The target was a putative anti-sigma factor antagonist from unclassified bacteria, or possibly one domain of it.

Target sequence: MELMIERDGARVNIKPEEEIHFDNYKEVEAAIVKEIEAGATEVSLDLSNVTTLYSMTLGMFNKIAAAISEKGGRFVLTNINSDIRKVMKATRLDKIITVR

Starting nanobody, numbered sequentially along the chain: QVQLVESGGGLVQAGGTLKLSCAASGSDFSAYSYAWYRQAPGKQRELVASIDIDGDIYYADSVKGRFTISKDNAENTLYLRMNSLKPEDTAVYYCKARRRIGGIRYAYWGQGTQVTVSS

Co-folded model of the target and the binder:
């Protein structure tokens, strides 16, 4: 999967350059967890190239939110479309993940 | 993962010289491309100079002939020698490291070092 990672101190911005689906979501998860283990306390996931969330993607978000919460940090989604915003509200993941 | 720490900034009179260092740790130093950026108050970060893994060097027009980028692979350190400093060079200077591993493009920033050039 094509992925961009930019780290600035305790902040990291991650941008998938393609859709997240069943055959690549673990690569995104692993990259984010690696940054949290390396001390990132704010993780922004830029979803400008992502149009749909699947069940495995929602599971991934939940795992990341738990991992960064244990470090006292924040998981942020940016550049989401209206369908993704509806899914985040319907699943209540907007209660544990900052949506901007 | 690479961590970058800049040093060597300070207050200098116009016409003066400074040498900035960027110490890299936790990395394979020679596998990265490096750059210096600067950010003046109220402005965006701008590229000052870069050196890629093949040793190809770029300078912004505003610093060409006055600044020199170099690296020391044995010391894991990137340098910026700044000669003939002008008040317009006043900024926070950042080093940046970039590397591609497979489909993942990494970029890492240092915390920055302040350079102030008084007239």

All structures and binding effects described here were computed, and none was measured.

Trial 1 made two mutations in the binder's CDR3, G103R and A107L. G103 had formed a backbone hydrogen bond with target L3, while A107 had bonded to the backbone of target I5 and R7 and rested against E6. The variant was a better predicted binder and became the reference. The backbone bonds survived, though binder Q1 lost its hydrogen bond to target E35. R103 added contacts with target M1 and E2 and a salt bridge to E27, and L107 reached target M4, as did binder R105. The longer side chains probably covered more of the target, but their contributions could not be separated.

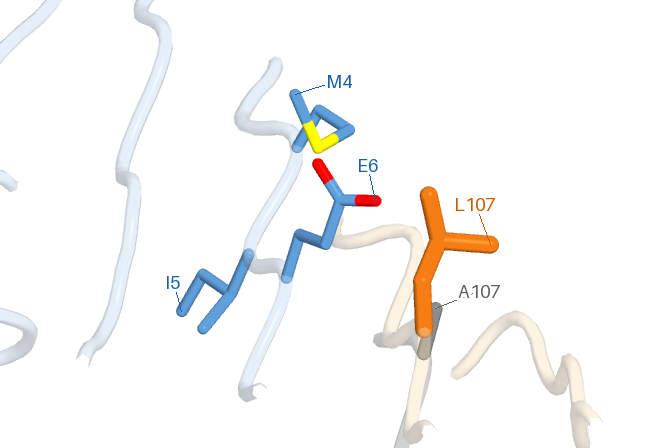
A107L beside target M4, I5 and E6, with the old side chain gray, the new one orange and target residues blue. Here and below, any dashes link polar atoms that lie close in one sampled model; the description keeps to bonds found in a majority of the models.

Trial 2 combined I104E with L107Y. I104 had lain against target L3 and I5, and L107 against M4 and E6. By the model, this variant was far less likely to bind, and it could not be placed reliably on the target. A charge beside hydrophobic residues or an oversized ring could have been responsible.

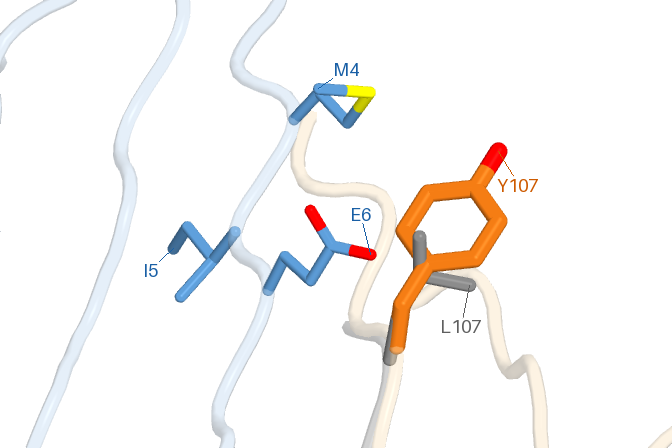
L107Y with target M4, I5 and E6.

In trial 3, R100Y replaced a CDR3 arginine that only grazed target E2, and Y106L replaced a tyrosine resting on target I5. The pair was predicted to be strongly deleterious. No trustworthy complex emerged, so contacts could not show which mutation mattered.

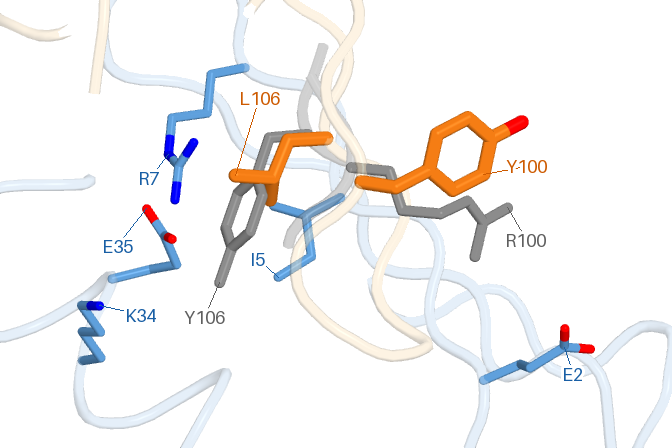
Y106L and R100Y with target E2, I5, R7, K34 and E35.

Trial 4 introduced Y58E and R105L. Y58, in CDR2, had no lasting contact with the target. R105 had bonded to the backbone of target L3 and I5, touched M4 and formed a salt bridge with E17. These mutations were expected to help, and both entered the reference. E58 also stayed clear of the target, while L105 kept everything except the salt bridge. Leucine may have been a better neighbor for the hydrophobic M4, although an indirect effect of E58 could not be excluded.

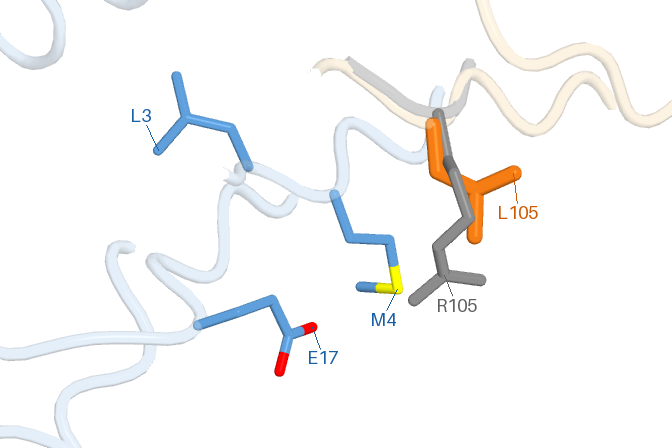
R105L with target L3, M4 and E17.

Trial 5 changed both binder leucines touching target M4, through L105M and L107F. The result was a poorer predicted binder, and the leucines stayed. The new residues had the same partners and backbone bonds as the old, so the contacts did not explain the decline.

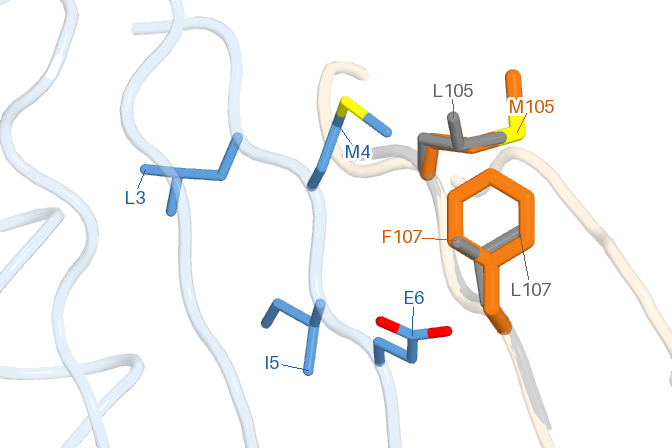
L107F and L105M with target L3, M4, I5 and E6.

Trial 6 tested Y108E alone, at a CDR3 tyrosine that lay against target R7. The model made this variant more likely to bind, and it became the reference. E108 kept the contact and added a salt bridge to R7. Binder Q1 and Y106 also met that arginine, while I104 lost touch with target L3. Pairing opposite charges was the likeliest source of the gain.

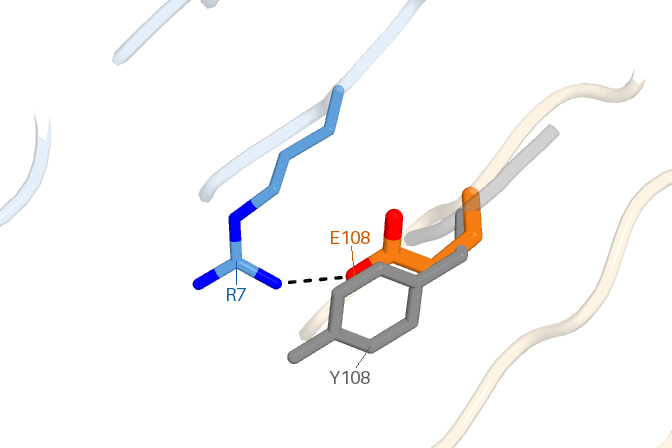
Y108E with target R7.

In trial 7, Y106F removed the hydroxyl from a ring that now contacted target I5 and R7. This was expected to hurt, and the reference was unchanged. F106 held on to I5 but not R7, suggesting that the hydroxyl helped the side chain reach the arginine.

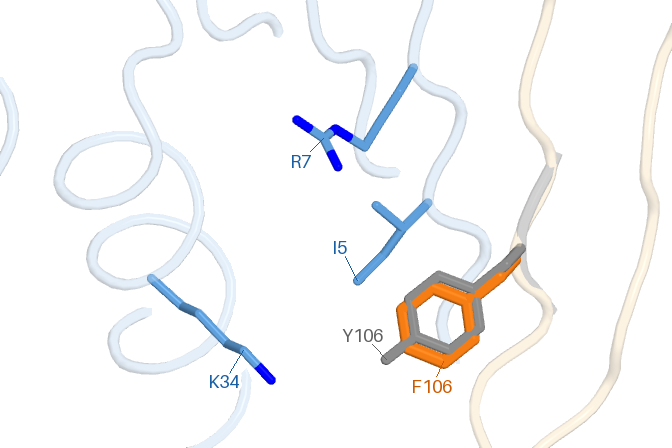
Y106F with target I5, R7 and K34.

Trial 8 paired Y106L with E108F, replacing the tyrosine against target I5 and R7 and the glutamate bridged to R7. A much poorer predicted binder resulted, with no dependable placement on the target. Phenylalanine could not form the salt bridge, and leucine lacked the ring and hydroxyl, so the hold on R7 may have suffered twice.

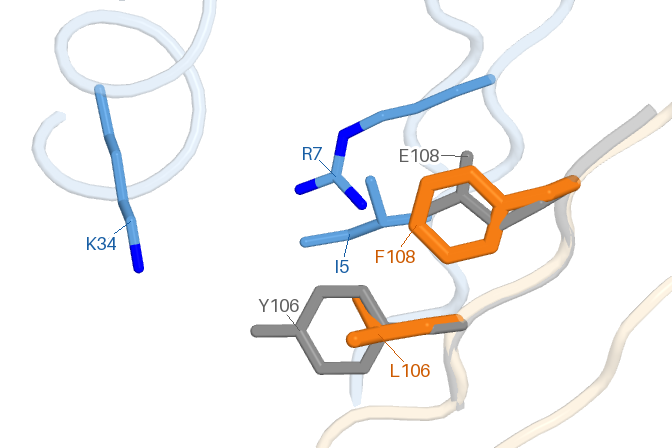
Y106L and E108F with target I5, R7 and K34.

Trial 9 made Y106R and L107P. Y106 had touched target I5 and R7, and L107 had combined contacts to M4 and E6 with backbone bonds to I5 and R7. The prediction was strongly deleterious, and the binding geometry was left uncertain. Proline has no amide hydrogen to donate and could have disrupted the backbone pairing, while R106 might have repelled target R7.

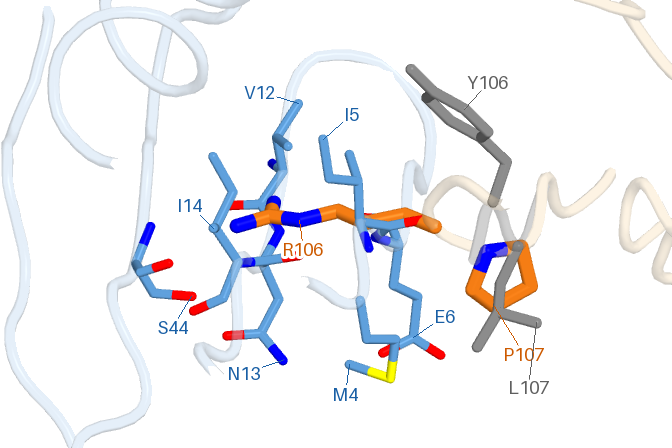
L107P and Y106R, with the variant laid onto the earlier design's pose, alongside target M4, I5, E6, V12, N13, I14 and S44.

Trial 10 tested R100Y by itself. In this reference, R100 formed a salt bridge with target E2. The mutation was predicted to be about neutral and was not kept. Y100 made no persistent target contact. Elsewhere, binder I104 regained target L3, and binder R45 came near the like-charged target R11. The E2 bridge thus appeared dispensable, which cast suspicion on Y106L in trial 3, although the reference had differed then.

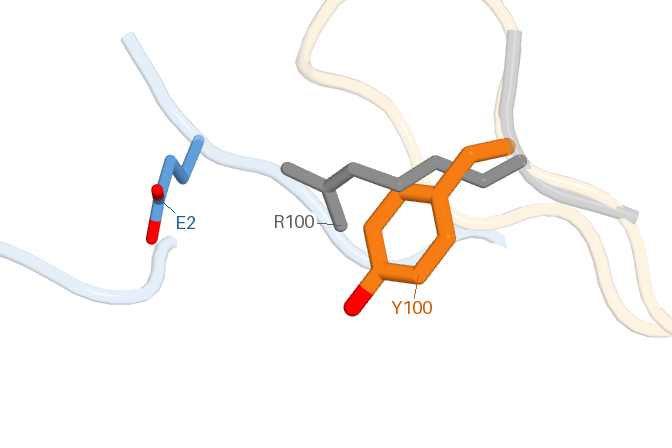
R100Y with target E2.

Trial 11 brought together I104M and L107H, at residues that had touched target I5 and target M4 and E6, respectively. The combination was expected to hurt greatly. M104 contacted L3 instead of I5, while H107 kept the leucine's partners. A polar ring may have suited M4 poorly, but these modest contact changes did not account for so large a drop.

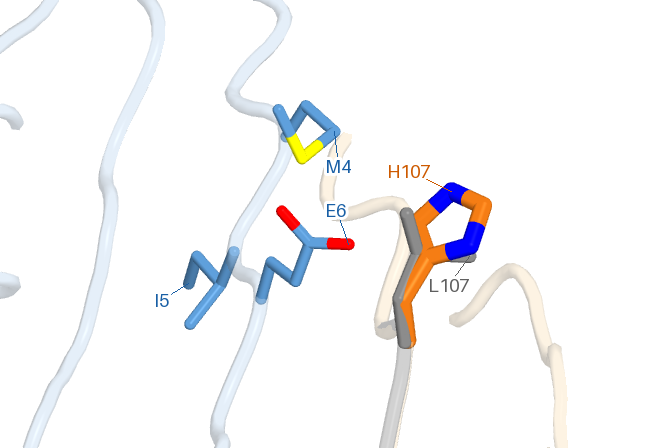
L107H with target M4, I5 and E6.

Trial 12 returned to the tyrosine against target I5 and R7 with Y106I. The variant was less likely to bind, by the model. I106 only brushed those two residues, probably because a short, branched side chain could not span the same surface.

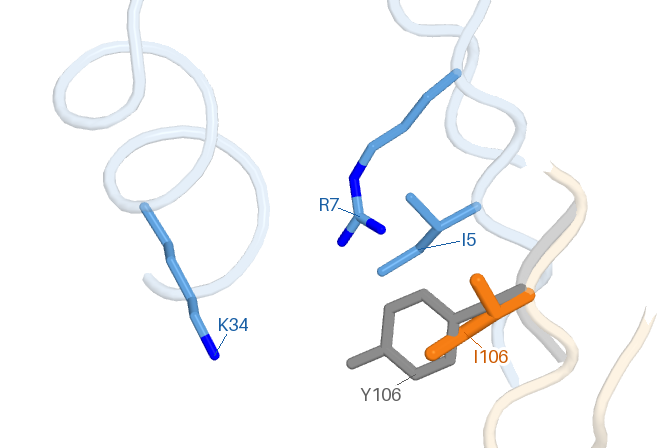
Y106I with target I5, R7 and K34.

In trial 13, Y106N and E108S put small polar residues in place of the tyrosine touching target I5 and R7 and the glutamate paired with R7. Together they were predicted to be deleterious. N106 hydrogen-bonded to R7 but lost I5, and S108 scarcely reached R7. The new bond apparently did not make up for the lost packing and salt bridge.

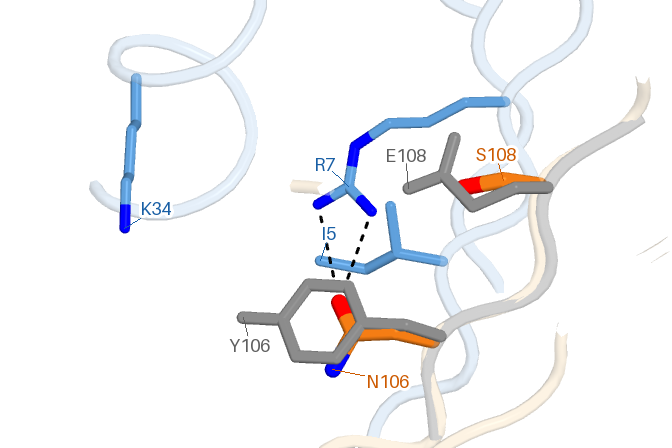
Y106N and E108S with target I5, R7 and K34.

Trial 14 combined D56N, at a CDR2 residue with no stable target contact, and L107G, at the leucine against target M4 and E6. This gave a poorer predicted binder. N56 remained uninvolved, and G107 kept only its backbone bonds. Binder K96 and R98 formed salt bridges with target E6, but framework residue W109 lost its hydrogen bond and packing there. The missing leucine side chain seemed the likelier cause.

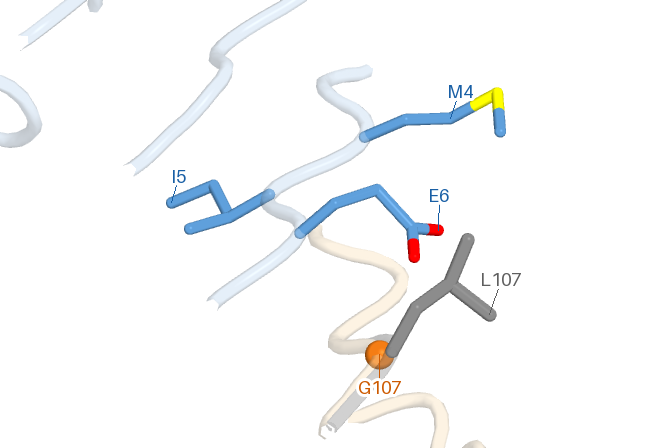
L107G with target M4, I5 and E6.

Trial 15 isolated L107G, again removing the side chain that touched target M4 and E6. It too was expected to hurt. The backbone bonds persisted and W109 again lost E6, while binder K96 bridged to E6 and I104 touched target L3. Glycine alone was therefore enough to lower predicted binding, probably through lost packing and a more flexible backbone.

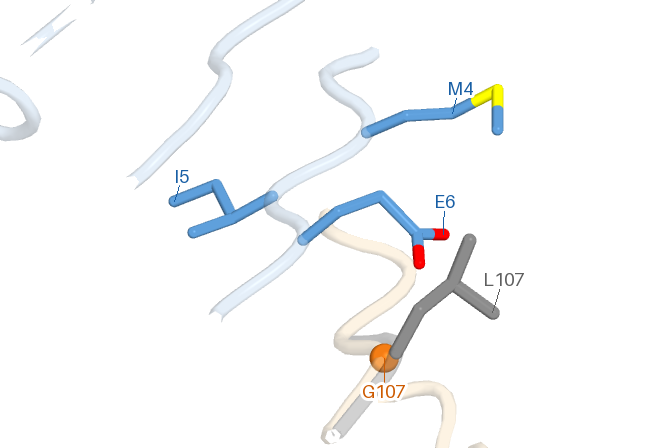
L107G with target M4, I5 and E6.

Trial 16 made R103V and L105I. R103 had contacted target M1 and E2 and bridged to E27, and L105 had rested on M4. By the model, the variant was much less likely to bind. Both positions kept their backbone bonds, and binder Q1 gained a hydrogen bond to target R7. However, V103 lost the E27 bridge and I105 lost M4, either of which could have contributed.

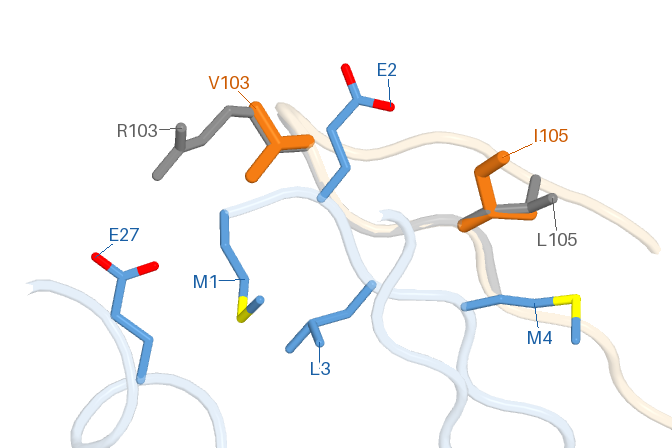
R103V and L105I with target M1, E2, L3, M4 and E27.

The best design was the reference from trial 6, carrying Y58E, G103R, R105L, A107L and Y108E. It was a far better predicted binder than the start, with a confidently modelled interface.

Final sequence: QVQLVESGGGLVQAGGTLKLSCAASGSDFSAYSYAWYRQAPGKQRELVASIDIDGDIEYADSVKGRFTISKDNAENTLYLRMNSLKPEDTAVYYCKARRRIGRILYLEWGQGTQVTVSS

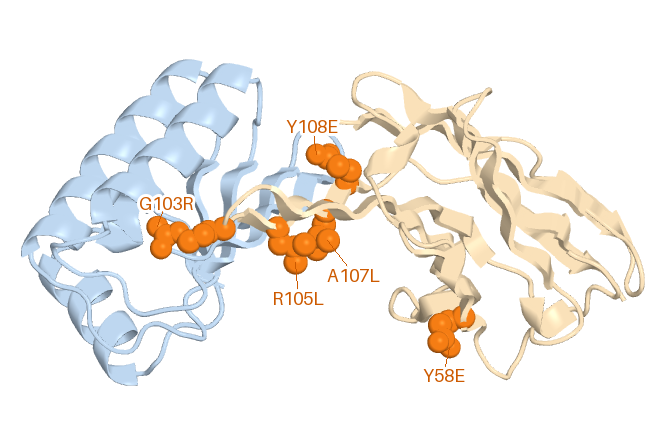
The final complex, with the target pale blue, the binder pale orange and side chains that differ from the start as orange spheres.

The predictions favored a binder whose CDR3 ran alongside the target strand from L3 to D8, held by backbone bonds from positions 103, 105, 107 and 109. They favored leucines at 105 and 107 against target M4, tyrosine at 106 across I5 and R7, and glutamate at 108 opposite R7. Arginine at 103, reaching helical target E27, and isoleucine at 104, against I5, also belonged to the preferred set, though neither was tested alone. Framework W109 and R45 completed the interface around target E6 and D8 but were never varied, while the salt bridges to target E2 and E17 appeared expendable.

The clearest things to avoid were replacing Y106, even with phenylalanine, and stripping position 107 to glycine. Rings or proline at 107, loss of the charge at 103 or 108, and substitutions for I104 or L105 were also disfavored, though only in combination with other mutations.